A binder for this site on bacterial 6-carboxy-5,6,7,8-tetrahydropterin synthase faces a mixed chemical problem: it must cover a nonpolar patch, formed by a loop and a neighbouring helix, while accommodating the exposed backbone and charged side chains around it. The starting design is a helical minibinder of 77 residues. All structures here are modelled, so every effect on binding is a prediction rather than a measurement.

Target sequence: MFTVIKRMEISASHKLVLPYRSKCASLHGHNWIITVYCRSSRLNSEGMVVDFTRIKEVVTEKLDHQNLNEVLPFNPTAENIARWVCKQIPQCYKVEVQESEGNIVIYEKDRTEDEKE

Starting binder sequence: GREEDERLEREFMRAAIKYRDTDATSEEGARLFRESERILELIVRRSDSEDLKRFVETAFEIMADHYERARREARQQ

Modelled complex:
Amino acid sequence: MFTVIKRMEISASHKLVLPYRSKCASLHGHNWIITVYCRSSRLNSEGMVVDFTRIKEVVTEKLDHQNLNEVLPFNPTAENIARWVCKQIPQCYKVEVQESEGNIVIYEKDRTEDEKE
Amino acid sequence: GREEDERLEREFMRAAIKYRDTDATSEEGARLFRESERILELIVRRSDSEDLKRFVETAFEIMADHYERARREARQQ
Repeated sequence: MFTVIKRMEISASHKLVLPYRSKCASLHGHNWIITVYCRSSRLNSEGMVVDFTRIKEVVTEKLDHQNLNEVLPFNPTAENIARWVCKQIPQCYKVEVQESEGNIVIYEKDRTEDEKE
Repeated sequence: GREEDERLEREFMRAAIKYRDTDATSEEGARLFRESERILELIVRRSDSEDLKRFVETAFEIMADHYERARREARQQ
């Protein structure tokens, strides 16, 4: 069983859709740190679990330098972002999203979800 | 092909973003939810892009969790 970890920093703005008045409901930006955890007992023909470049492409192409409310159709909370990122990469079992210093969310797949690969 | 995938993605995004900005318990919210689901089904059936399918399938899973939670909470009030 091999585990690969890719840590990426992106710059993106968002606002939260809330039923009450809040500063989080106004557009604001963060430097997000997104860490992707992938695993497999089998390596591909190039000897990798998954290409680090592919992980970067999936995350940064969609999210970096973007307004997350325009590129994601759901309320862009750190929780929803973590879940979405994790599900874009078949070998991924865990994603950590740091929205800002001290504000960290972890999404982990159920064991049954990661066995299909 | 590629042009159809881009059109369907734009249609999905438009419906899903409107859903996000609409009361999930309203008739309009329910209509937008069903519209998003219909477009997702077309994408899953017609597209060869695994990236597009993963994007919209996961986005809709998040929407469905929100939709079901909002309805459950409304019944408990």

The binder's first helix lies against the target loop around Pro73, and its third helix meets target Arg83, Trp84, Lys87 and Gln88. Replacements always refer to the binder. Each mutant is compared with the parent sequence, the best design up to that point.

Changing Ile17 to Val, Arg20 to Lys, Arg54 to Met and Ile62 to Leu is predicted to weaken binding greatly. No reliable bound arrangement emerges. In the parent sequence, Arg20 hydrogen-bonds to the backbone of target Asn69, Leu72 and Phe74. Lysine keeps the charge but may be unable to reproduce that network, although the other replacements could also contribute.

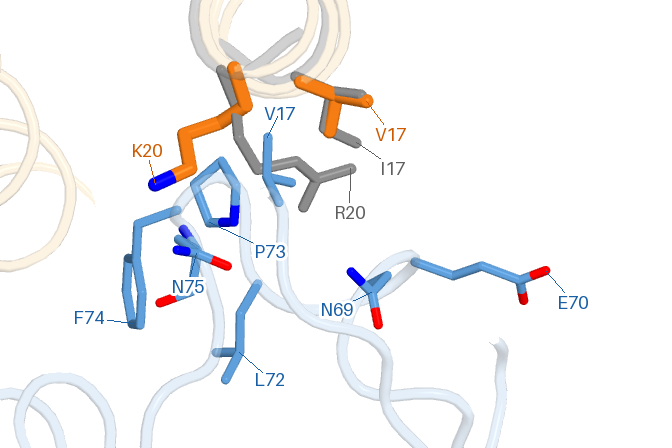
Arg20 to Lys and Ile17 to Val are overlaid on the parent pose near target Asn69, Leu72 and Phe74, with old side chains gray, new ones orange and target residues blue. Throughout, dashed lines are the polar contacts of just the one model drawn; the discussion ignores those that don't recur across predictions.

With Met13 to Phe, Ile17 to Val, Arg54 to Thr and Phe55 to Trp, the modelled interface deteriorates. Phe13 additionally reaches target Glu70, but Thr54 loses target Pro90, and Trp55 gives up target Lys62 and a backbone hydrogen bond to Gln88. Binder Ala59 also leaves target Pro73, suggesting that the larger rings disturb the fit.

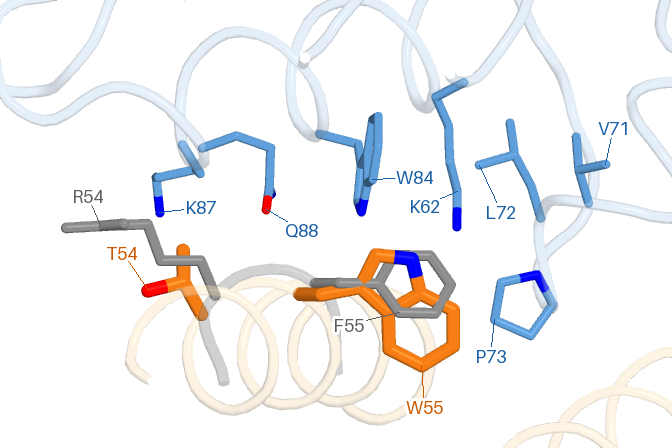
Phe55 to Trp and Arg54 to Thr appear beside target Lys62, Pro73, Trp84 and Gln88.

The mutant carrying Ile17 to Thr, Arg20 to Tyr, Arg54 to Val and Glu61 to Ser is predicted to bind much more weakly. Its placement is uncertain. Plausibly, tyrosine cannot grip the target loop as arginine does, and serine cannot replace the salt bridges from Glu61 to target Arg83 and Lys87.

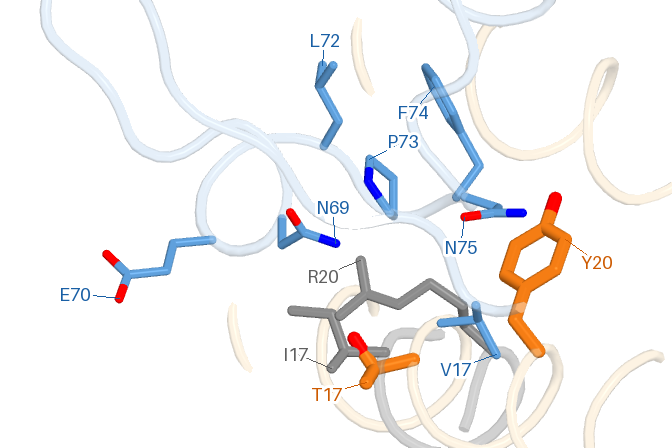
Arg20 to Tyr and Ile17 to Thr are shown with target Asn69, Pro73 and Phe74.

Replacing Phe12 with Tyr, Ala59 with Val and Glu61 with Asp is predicted to weaken binding. Val59 still rests on target Pro73 and Phe74, but Asp61 loses the salt bridges to target Arg83 and Lys87, probably because it is shorter. Tyr12 makes no lasting contact, and binder Met13 slips off target Val71 and Leu72.

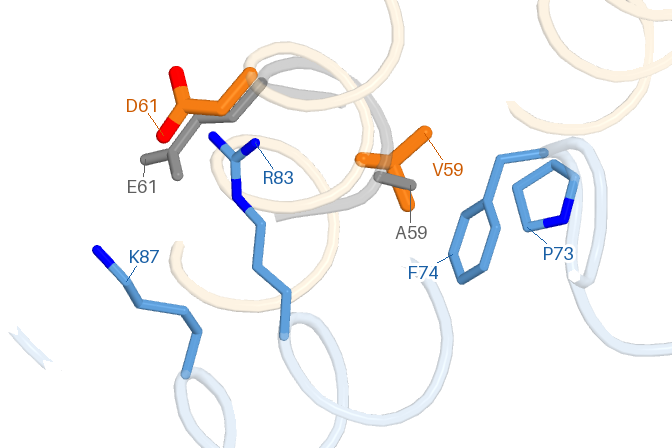
Ala59 to Val and Glu61 to Asp appear with target Pro73, Phe74, Arg83 and Lys87.

After Met13 to Ile, Arg31 to Glu, Ser49 to Asp and Phe55 to Asn, the modelled interface deteriorates sharply. Met13 and Phe55 in the parent sequence cover target Val71, Leu72, Pro73 and Trp84 between them, whereas Ile13 and Asn55 only graze the surface. Positions 31 and 49 lie outside the interface, so lost nonpolar packing is the likeliest cause.

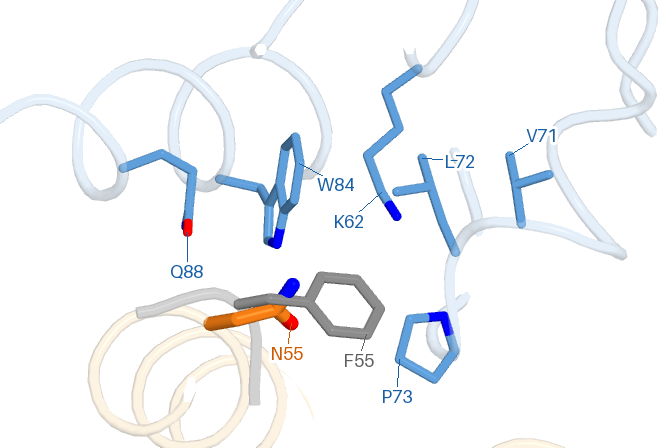
Phe55 to Asn is shown among target Lys62, Pro73, Trp84 and Gln88.

Changing Ile17 to Lys, Ala59 to Ser and Met63 to Ile is predicted to strengthen binding. Where Ile17 simply lies against target Pro73, Lys17 forms a salt bridge with target Glu70 and hydrogen-bonds to its backbone. Ser59 keeps alanine's packing and adds a hydrogen bond to target Trp84, while Ile63 newly reaches target Pro73. Any of these gains may offset the backbone hydrogen bond lost between binder Phe55 and target Gln88. This mutant becomes the parent sequence.

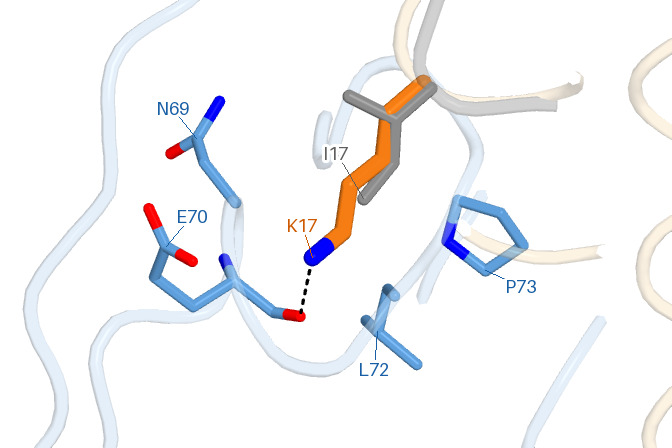
Ile17 to Lys appears beside target Asn69, Glu70, Leu72 and Pro73.

A mutant combining Lys17 to Val, Asp21 to Leu and Asp65 to Gln is predicted to bind far more weakly. It cannot be placed reliably on the target. The replacements remove the charges paired with target Glu70 and Arg83, which may loosen both contacting helices at once.

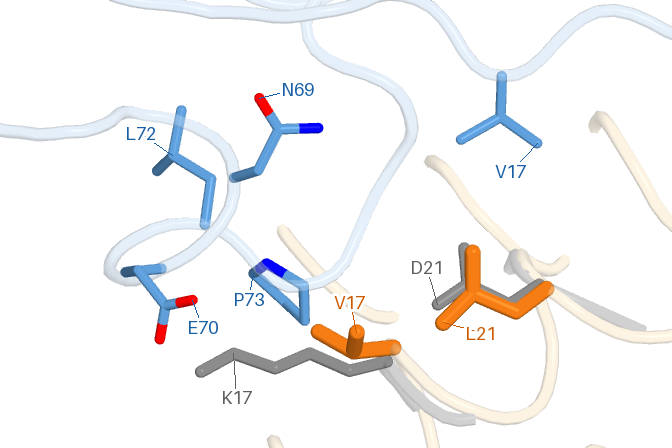
Lys17 to Val and Asp21 to Leu are overlaid on the parent pose near target Val17, Glu70 and Pro73.

Together, Lys17 to Arg, Arg20 to Glu and Arg54 to Ile are predicted to weaken binding substantially. Arg17 keeps the hydrogen bond to the backbone of target Glu70 but not the salt bridge. Glu20 still touches target Phe74 and Asn75, yet the hydrogen bonds to the target backbone vanish, as expected for a carboxylate that cannot donate them. Ile54 loses target Pro90.

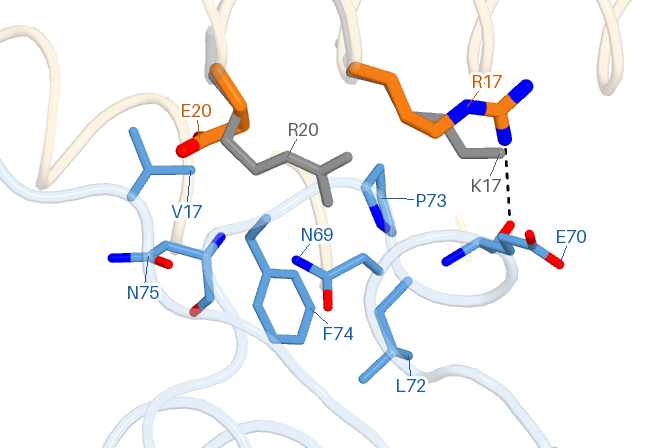
Arg20 to Glu and Lys17 to Arg are shown with target Glu70, Phe74 and Asn75.

With Glu9 to Asp, Ala16 to Leu, Arg20 to Asn and Ile62 to Leu, the design is predicted to bind much more weakly. No dependable complex is obtained. Asparagine probably lacks the reach of Arg20, and leucine may be too bulky where Ala16 meets target Pro73.

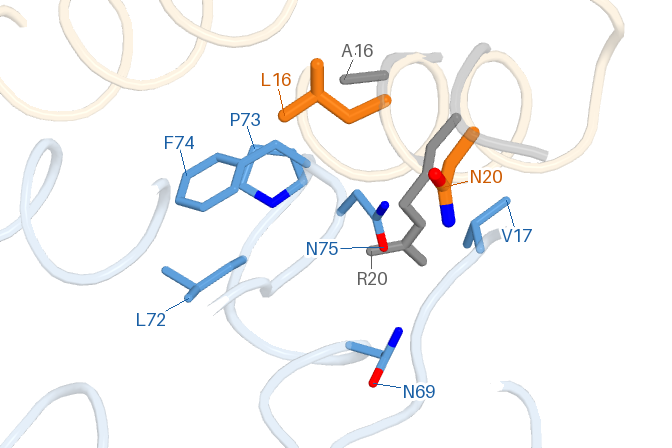
Arg20 to Asn and Ala16 to Leu are overlaid on the parent pose beside target Asn69, Pro73 and Phe74.

The replacements Ala16 to Pro, Thr58 to Ser and Ile62 to Ser are predicted to weaken binding severely. The bound geometry is unresolved, but proline could distort the first helix. Ser62 also lacks the nonpolar bulk that isoleucine sets against target Phe74, Asn80, Arg83 and Trp84.

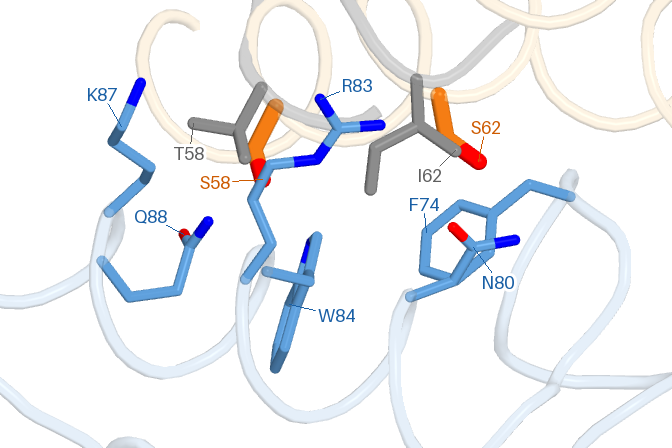
Thr58 to Ser and Ile62 to Ser are overlaid on the parent pose near target Phe74, Arg83 and Trp84.

Bearing Lys17 to Asp, Asp51 to Glu, Phe55 to His and Glu61 to Leu, the next mutant is predicted to bind far more weakly. Its new contacts cannot be assigned with confidence. Asp17 would put a negative charge near target Glu70, Leu61 cannot pair with target Lys87, and histidine may suit the nonpolar patch less well than phenylalanine.

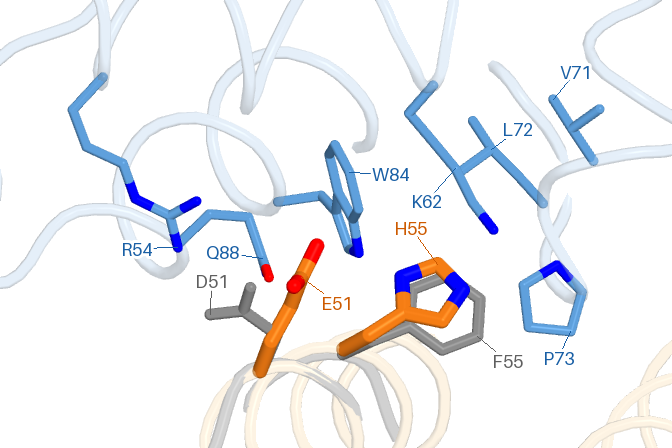
Phe55 to His and Asp51 to Glu are overlaid on the parent pose beside target Arg54, Lys62 and Trp84.

Lys17 to Gln, Phe55 to His and Asp65 to Ser are jointly predicted to weaken binding greatly. Again the binder finds no convincing position. Neutral side chains cannot preserve the salt bridges to target Glu70 and Arg83, and a more polar ring beside target Trp84 may add to the cost.

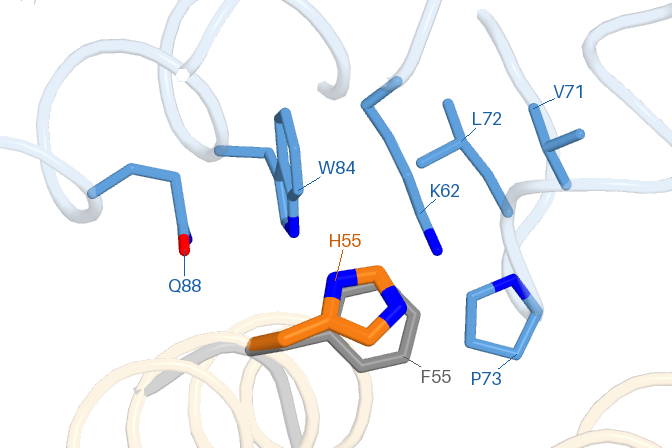
Phe55 to His is overlaid on the parent pose among target Lys62, Pro73 and Trp84.

With Thr22 to Ser, Asp23 to Asn, Thr58 to Ala and Glu73 to Ala, the modelled interface improves. Of these positions, only 58 contacts the target. Alanine stays against target Trp84 and Lys87 but gives up threonine's hydrogen bond to target Gln88, which instead forms backbone hydrogen bonds with binder Arg54 and Phe55. The smaller side chain may let the helix settle closer, though its effect is not isolated. All four replacements pass into the parent sequence.

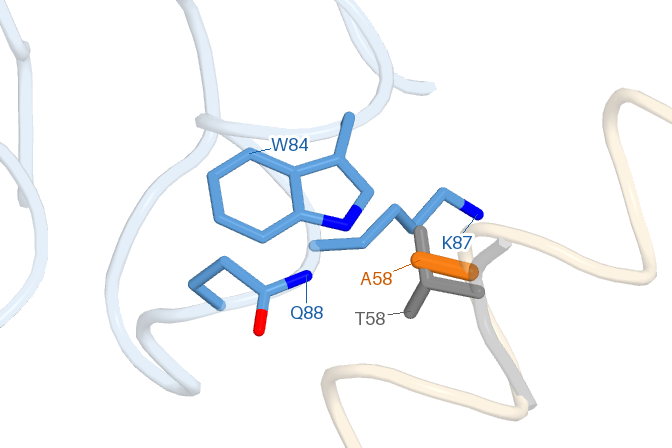
Thr58 to Ala is shown with target Trp84, Lys87 and Gln88.

Changing Lys18 to Gln, Ile39 to Val and Val44 to Leu leaves predicted binding essentially unchanged. None of these residues steadily touches the target before or after, and only the packing of binder Glu61 against target Arg83 is lost. The parent sequence is retained.

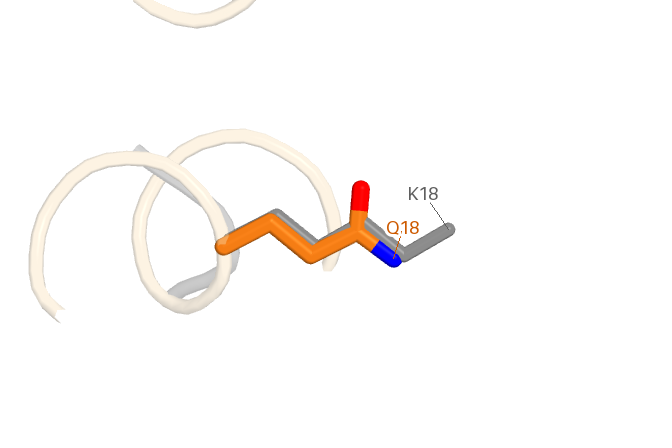
Lys18 to Gln is shown with no target residue near enough to draw.

A mutant with Arg20 to Gln, Glu61 to Asp and Ile63 to Lys is predicted to bind much more weakly. Gln20 retains only a contact with target Asn75, and binder Lys17 disengages from target Glu70. Asp61 again fails to bridge to target Arg83 and Lys87, while position 63 remains marginal. Shorter side chains at 20 and 61 thus appear to cost both helices their polar anchors.

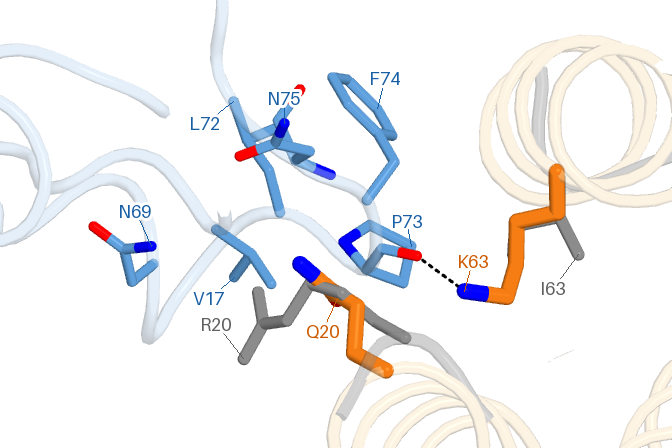
Arg20 to Gln and Ile63 to Lys appear near target Pro73, Phe74 and Asn75.

Following Glu11 to Leu, Glu28 to Arg, Phe33 to Tyr and Gln76 to Ala, the modelled interface deteriorates markedly. None of these positions makes a lasting target contact, yet binder Glu61 loses its salt bridge to target Arg83 and binder Lys17 leaves target Pro73. An indirect effect on the fold is possible, but the contacts do not explain so large a change.

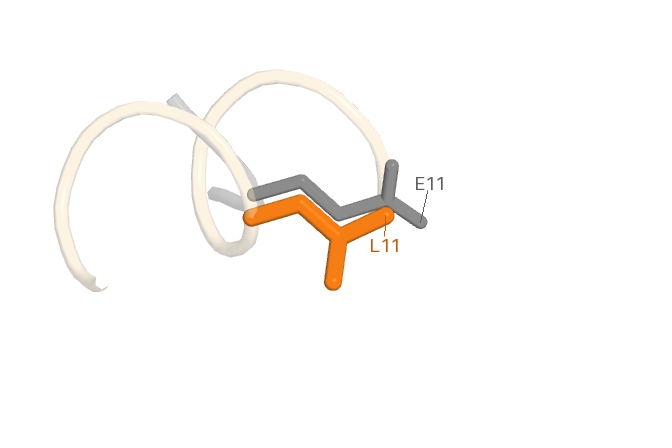
Glu11 to Leu is shown without target residues, as none lies close by.

The best design overall, predicted to bind more tightly than the start, carries Ile17 to Lys, Thr22 to Ser, Asp23 to Asn, Thr58 to Ala, Ala59 to Ser, Met63 to Ile and Glu73 to Ala. Its interface is modelled with confidence.

Final binder sequence: GREEDERLEREFMRAAKKYRDSNATSEEGARLFRESERILELIVRRSDSEDLKRFVEASFEIIADHYERARRAARQQ

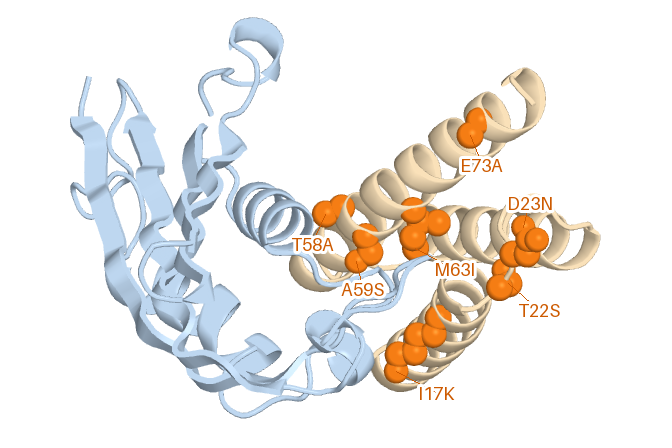
The final complex shows the target in pale blue and the binder in pale orange, with side chains that differ from the start as orange spheres.

For this target, the predictions favor a closely fitted nonpolar centre bordered by polar anchors. Binder Met13 and Ala16 cover the target loop around Pro73, while binder Phe55 and Ile62 supply hydrophobic bulk around target Trp84. Small residues suit the positions between them, with alanine at 58 and a hydrogen-bonding serine at 59. At one edge, the favored design has Arg20 donating hydrogen bonds to the target backbone and Lys17 pairing with target Glu70. Along the third helix, binder Asp51, Glu61 and Asp65 complement target Arg54, Arg83 and Lys87.

Because the replacements come in groups, each individual preference is an inference. With that caveat, the predictions argue against replacing Arg20, removing the charges at binder positions 17 and 65, shortening or neutralizing Glu61, putting polar or larger side chains at 55, or introducing bulk or proline at 16. They also caution against assuming that positions away from the interface are free to change.